Nanobody Design Against a Paenibacillus PRD Domain-Containing Protein

A phenylalanine, one of two side by side on a helix, marked the binding site on this target, a PRD domain-containing protein from Paenibacillus. All structures and outcomes here were computational predictions, untested by experiment.

Target: MFNLNEVMEEIPQKTEASAEKLEIVQTLLTDLRLMSEDISLSIPHTKAVIIGIHLLAFLRRVDLDEYLPEIEPEMFEELSTESIELSKRLFSSYQFPPTRKLDDAEVFFLAVHFEAAKSN

Starting nanobody: QVQLVESGGGLVQAGGSLRLSCAASGFTSGILGMWWYRQAPGKEREWVAAITSVEGRKWYADSVKGRFTISRDNAKNTVYLQMNSLKPEDTAVYYCNVILDGVGSPDNEYWGQGTQVTVSA

The predicted pose of the binder on its target:
Amino acid sequence: MFNLNEVMEEIPQKTEASAEKLEIVQTLLTDLRLMSEDISLSIPHTKAVIIGIHLLAFLRRVDLDEYLPEIEPEMFEELSTESIELSKRLFSSYQFPPTRKLDDAEVFFLAVHFEAAKSN
Amino acid sequence: QVQLVESGGGLVQAGGSLRLSCAASGFTSGILGMWWYRQAPGKEREWVAAITSVEGRKWYADSVKGRFTISRDNAKNTVYLQMNSLKPEDTAVYYCNVILDGVGSPDNEYWGQGTQVTVSA
């Protein structure tokens, strides 16, 4: 399981982010560590850093009111229910602006990270 | 400026093979994934195969499973589609599509111009 302090030290070395966004990512990664422990998913340090950078990109998409392109529905069939539910659960802990909805592409791409962690 | 260059199309007899390439350049952000689509004359565009940058996980449409293989060379930002046991039904323009994970980019999806594949009976 990743160490939160080490992950949060490495993320700003790899990408630019505001202190505000880094604080939100720290909260989300804290939640992720607890949720992944609940399902006995071990997320290593390198994957947690990549997930944190992905969450920064998500936060910027929210700020800009941008969405990822639609994904093909068949692609969900190759992901475990566990990975999809963890993705939905993590996004449910984020306070969306009133005009922003969670889309399938965000659920899918975050779930791919969790699916990868299951295979390792 | 993001650019996608497809190559490797052509005319081939049924049962033959082709290898398509899609080289991506002109970006500094991460790549979420790369897709192959195809469109035959008079038909809707259909998805063929996908690969993500996160773990290299691969997806295929049922019509091509076992015959087509998607792969990627991360050092070259290039995705390949190996097409074996080609059928006349595979005749189409094949398009590469890239989705970026870039911070601060207003555009995150890019399409190539396509490459023609023609499979003769």
């Amino acid at each position: 399981m990743f160490n939160l302090n080490e992950v949060m030290e490495e993320i700003p070395q790899k990408t630019e982010a505001s202190a505000e966004k880094l604080e939100i990512v720290q909260t989300l990664l804290t939640d992720l560590r607890l949720m992944s422990e609940d399902i006995s998913l071990s997320i290593p340090h390198t994957k947690a850093v990549i997930i944190g950078i992905h969450l920064l990109a998500f936060l910027r998409r929210v700020d800009l009111d941008e969405y990822l392109p639609e994904i093909e529905p068949e692609m969900f069939e190759e992901l475990s229910t566990e990975s999809i539910e963890l993705s939905k659960r993590l996004f449910s802990s984020y306070q969306f602006p009133p005009t922003r909805k969670l889309d399938d592409a965000e659920v899918f791409f975050l779930a791919v990270h969790f699916e990868a962690a299951k295979s390792n | 400026q993001v650019q996608l260059v497809e190559s490797g199309g052509g005319l081939v007899q049924a049962g033959g093979s082709l290898r398509l390439s899609c080289a991506a350049s002109g970006f500094t952000s991460g790549i979420l994934g790369m897709w192959w689509y195809r469109q035959a004359p008079g038909k809707e565009r259909e998805w063929v195969a996908a690969i993500t940058s996160v773990e290299g996980r691969k997806w295929y449409a049922d019509s091509v499973k076992g015959r087509f293989t998607i792969s990627r060379d991360n050092a070259k930002n290039t995705v390949y589609l190996q097409m074996n046991s080609l059928k006349p039904e595979d005749t189409a323009v094949y398009y590469c599509n890239v989705i970026l994970d870039g911070v601060g980019s207003p555009d995150n999806e890019y399409w190539g111009q396509g490459t023609q594949v023609t499979v003769s009976a």

Numbering runs sequentially along each chain, without an antibody scheme. That phenylalanine, the target's F109, lay against the binder's L32 and W35. Each trial made replacements in the running best, initially the starting nanobody.

Trial 1. With L32->P, D101->L and P106->E, predicted affinity fell sharply. L32 in CDR1 had rested against the target's L68 and F109. In CDR3, D101 had hydrogen-bonded to the target's H54 and formed a salt bridge with R61, while P106 grazed E66. The variant could not be placed reliably, but leucine cannot make aspartate's polar bonds.

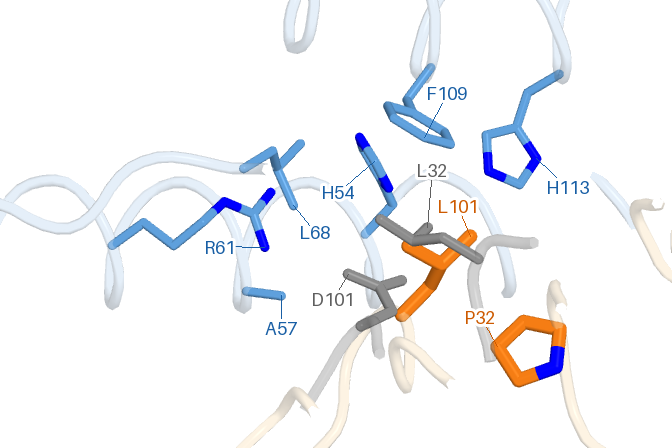
D101->L and L32->P near the target's H54, R61, L68 and F109, with old side chains gray, new ones orange and target residues blue. These views use one predicted model apiece and draw its polar contacts as dashes; the discussion ignores those that don't recur across predictions.

Trial 2. A50->E and V103->A brought a large fall in predicted affinity. A50 in CDR2 had brushed the target's M75, and V103 in CDR3 had leaned on R60. No dependable pose emerged; a charge beside methionine or a shortened nonpolar contact might have been responsible.

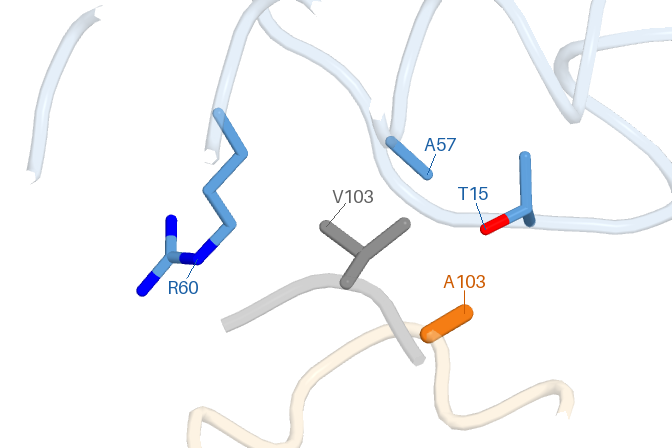
V103->A, overlaid on the earlier pose, near the target's A57 and R60.

Trial 3. After L32->R, R57->E and D101->L, predicted affinity fell steeply, again without a trustworthy pose. R57 in CDR2 had hydrogen-bonded to the backbone of the target's E78. Glutamate there risked repulsion, while arginine at 32 brought charge to a nonpolar patch.

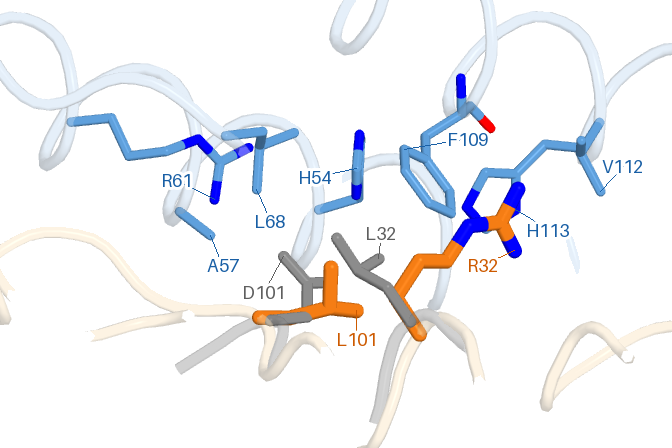
L32->R and D101->L, overlaid on the earlier pose, near the target's H54, R61, L68 and F109.

Trial 4. E55->G and I99->V raised predicted affinity, giving a new running best. In CDR2, glycine kept only a trace of E55's contact with the target's A116; in CDR3, valine still met P69. The binder's Y37 and N108 lost hydrogen bonds to the target's E72 and Y67 backbone, respectively, so the contacts did not explain the rise.

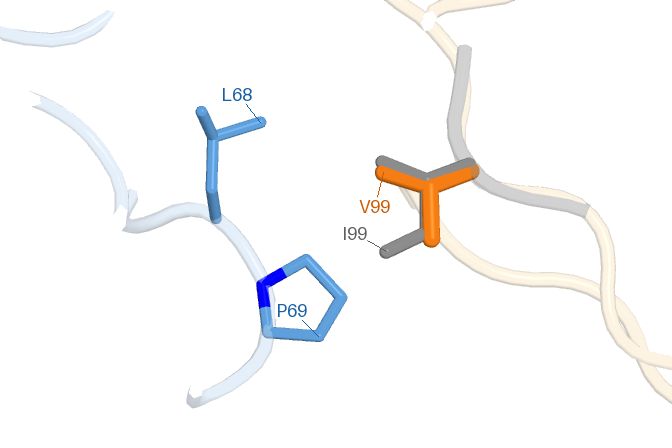
I99->V beside the target's L68 and P69.

Trial 5. K58->T, L100->V and P106->G lifted predicted affinity, and all were carried forward. Position 58 in CDR2 made no lasting contact either way, while 100 and 106 still skimmed the target's L68 and E66. The binder's V99 now reached F109, perhaps because CDR3 settled differently.

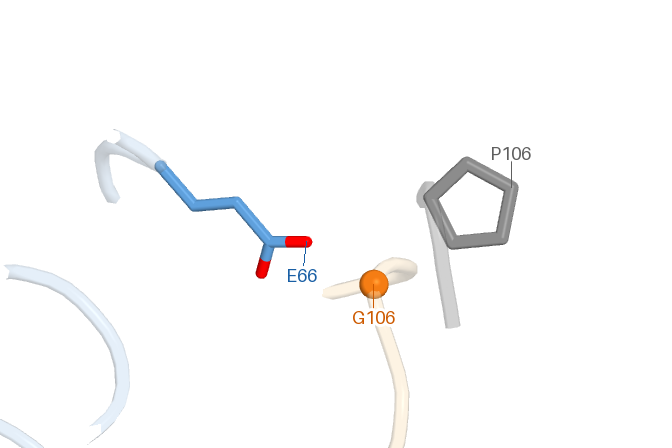
P106->G beside the target's E66.

Trial 6. V54->P and V99->I left predicted affinity about level, and were not kept. Proline in CDR2 preserved valine's contacts with the target's V112 and H113, and isoleucine still met P69 and F109. The binder's R57 added contact with L79. Both positions apparently tolerated a similar nonpolar side chain.

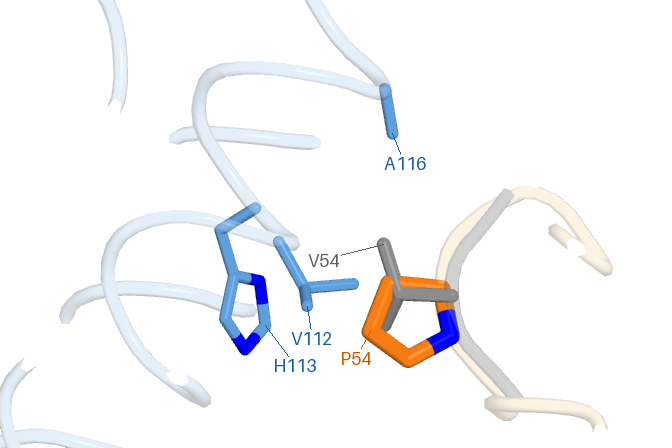
V54->P near the target's V112, H113 and A116.

Trial 7. Predicted affinity fell far with L32->F and D101->Y. The pose was too uncertain to read. The rings may have crowded the spaces by the target's L68 and A57, and tyrosine lacked the charge to pair with R61.

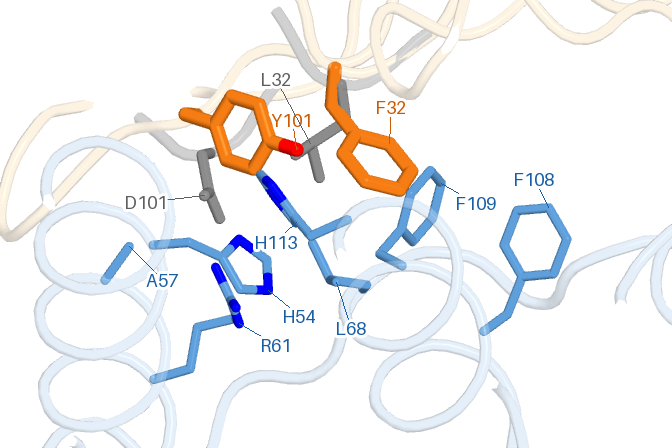
D101->Y and L32->F, overlaid on the earlier pose, near the target's H54, A57, R61, L68 and F109.

Trial 8. R57->P and G106->I scarcely changed predicted affinity, so the running best stood. Position 57 traded contact with the target's E115 for E78 and L79, and 106 lost its slight touch on E66. The binder's W35 gained the target's I71 while W47 lost E74, so gains and losses may have balanced.

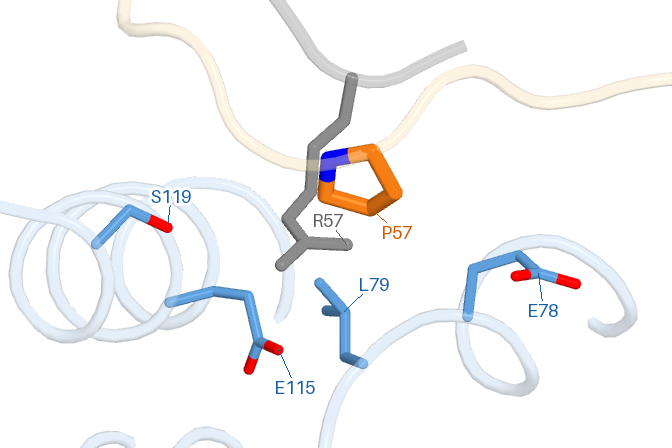
R57->P near the target's E78, L79 and E115.

Trial 9. G106->S with N108->D lowered predicted affinity greatly. These CDR3 positions lost their contacts with the target's E66 and L68, the pose shifted, and the binder's V99 left F109. An added negative charge may have suited this acidic target loop poorly.

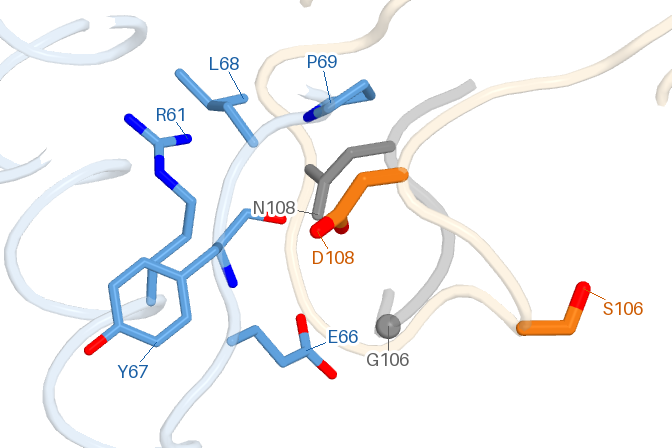
N108->D and G106->S near the target's E66, Y67, L68 and P69.

Trial 10. A large fall in predicted affinity followed D101->V and S105->D. No credible pose was found. Valine could not reproduce the bonds to the target's H54 and R61, and aspartate put a like charge where S105 in CDR3 had brushed E66.

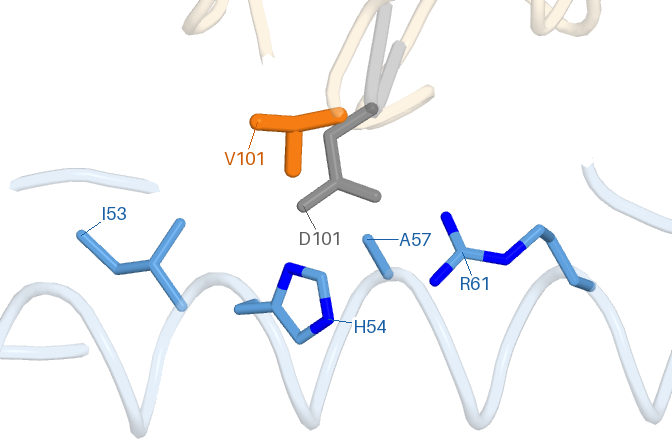
D101->V near the target's H54, A57 and R61.

Trial 11. Predicted affinity rose with G30->P and T52->I, and this became the running best. In CDR2, isoleucine kept threonine's contacts with the target's F108 and V112 and added M75, plausibly filling that nonpolar patch better. The binder's Y37 regained its hydrogen bond to E72, though V99 lost F109. Position 30 in CDR1 had no stable contact before or after, but proline may have stiffened the loop.

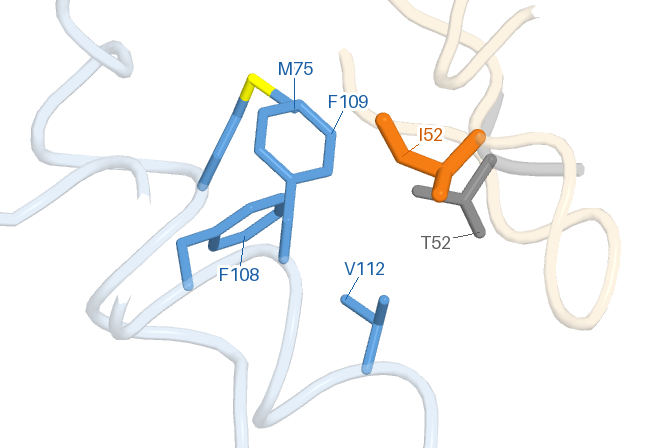
T52->I among the target's M75, F108 and V112.

Trial 12. V54->N and E109->I sent predicted affinity far down. Asparagine exchanged packing against the target's V112 and H113 for a hydrogen bond to H113. Binder position 109, in CDR3, left P69 and only grazed Y67. The binder's I52 also lost M75 and F108, and Y37 lost E72, suggesting that one new bond could not repay the lost contacts.

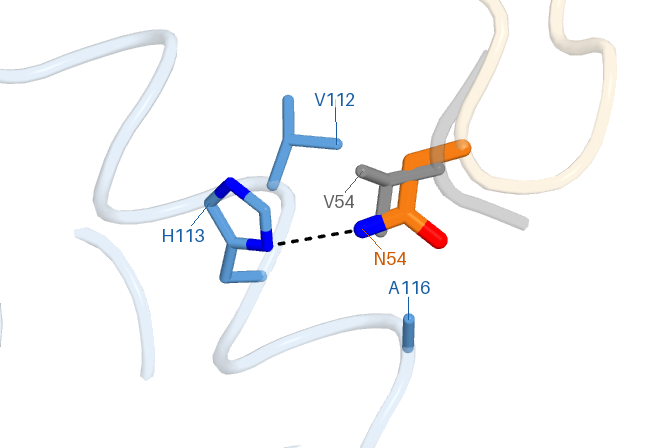
V54->N near the target's V112 and H113.

Trial 13. With L32->W, I52->A and V103->Y, predicted affinity fell heavily. Tryptophan kept the target's F109 but swapped L68 for V112, alanine retained only a faint touch on V112, and tyrosine still met R60. The pose shifted, possibly because bulk was added at 32 and removed at 52.

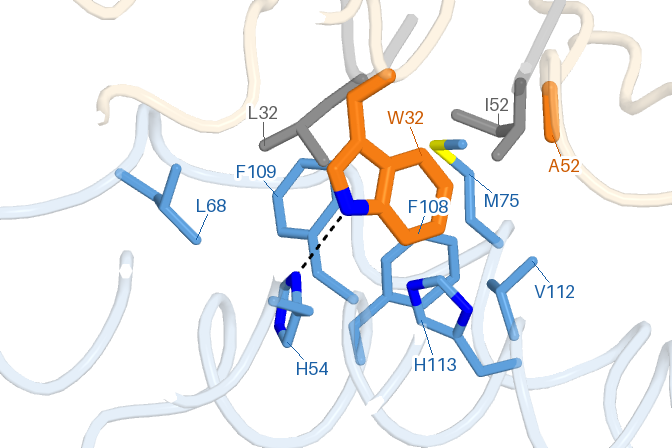
L32->W and I52->A near the target's L68, M75, F108, F109 and V112.

Trial 14. W59->Y, D101->I and V103->E lowered predicted affinity. In CDR2, the smaller tyrosine still met the target's M75 and E78, but lost tryptophan's hydrogen bonds to both and its reach to F108. Isoleucine kept A57 and bonded to R61 through its backbone, without the salt bridge or the H54 bond. Glutamate hardly reached R60, despite their opposite charges.

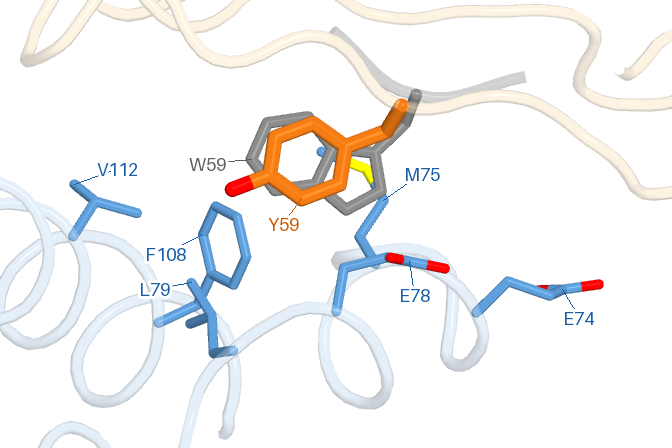
W59->Y near the target's M75, E78 and F108.

Trial 15. Predicted affinity fell markedly after L32->N, G102->V and G106->N. Asparagine at 32 kept the target's F109 but lost L68. In CDR3, position 102 traded a light touch on R61 for A57 and R60, and 106 lost its backbone hydrogen bond to E66. The binder's I52 lost M75 and F108, suggesting a disturbance beyond the replaced positions.

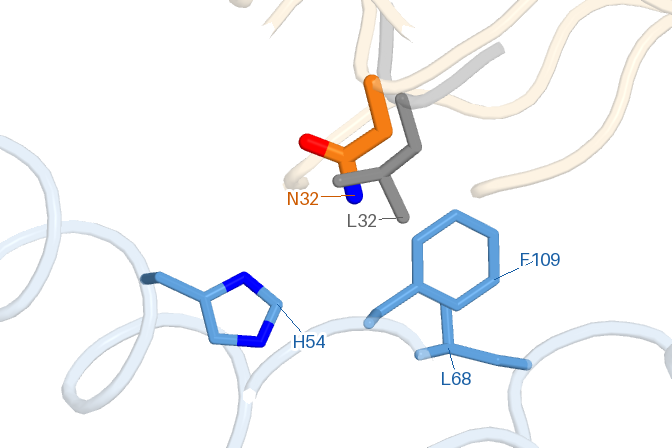
L32->N near the target's L68 and F109.

Trial 16. R57->Y and D101->W produced a steep fall in predicted affinity. Tyrosine gave up a salt bridge with the target's E115 for hydrogen bonds to S119 and the backbone of E115 and A116. Tryptophan lay against I53, H54 and A57 with a backbone bond to R61, but lost the salt bridge and the H54 bond. The added contacts apparently did not compensate.

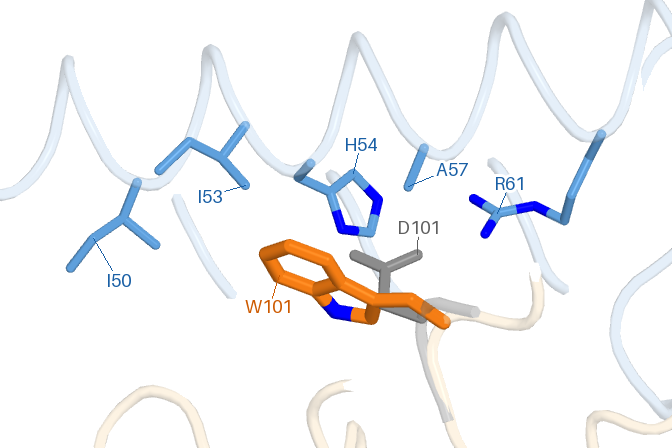
D101->W near the target's I53, H54, A57 and R61.

The overall best came from trial 11, with predicted affinity far above the start. It carried G30->P, T52->I, E55->G, K58->T, I99->V, L100->V and P106->G.

Final nanobody: QVQLVESGGGLVQAGGSLRLSCAASGFTSPILGMWWYRQAPGKEREWVAAIISVGGRTWYADSVKGRFTISRDNAKNTVYLQMNSLKPEDTAVYYCNVVVDGVGSGDNEYWGQGTQVTVSA

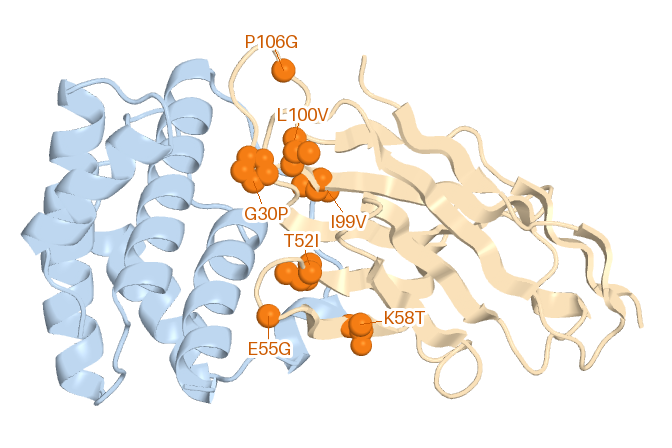
The final complex, target pale blue and binder pale orange, with side chains that differ from the start as orange spheres.

The predictions favored nonpolar cover for the target's L68, M75, F108, F109 and V112: leucine at binder position 32, tryptophans at 35 and 59, isoleucine at 52, and valine or proline at 54. They also favored aspartate at 101, facing the target's H54 and R61. Around these, the framework's Y37 and W47 met the target's E72, valine or isoleucine at 99 met P69, and V103 met R60.

Replacements were never tested alone, so individual credit remained an inference. Still, every variant that changed L32 or D101 had lower predicted affinity. The predictions also argued against shrinking 52, making 54 polar, or adding acidic side chains near the target's E66.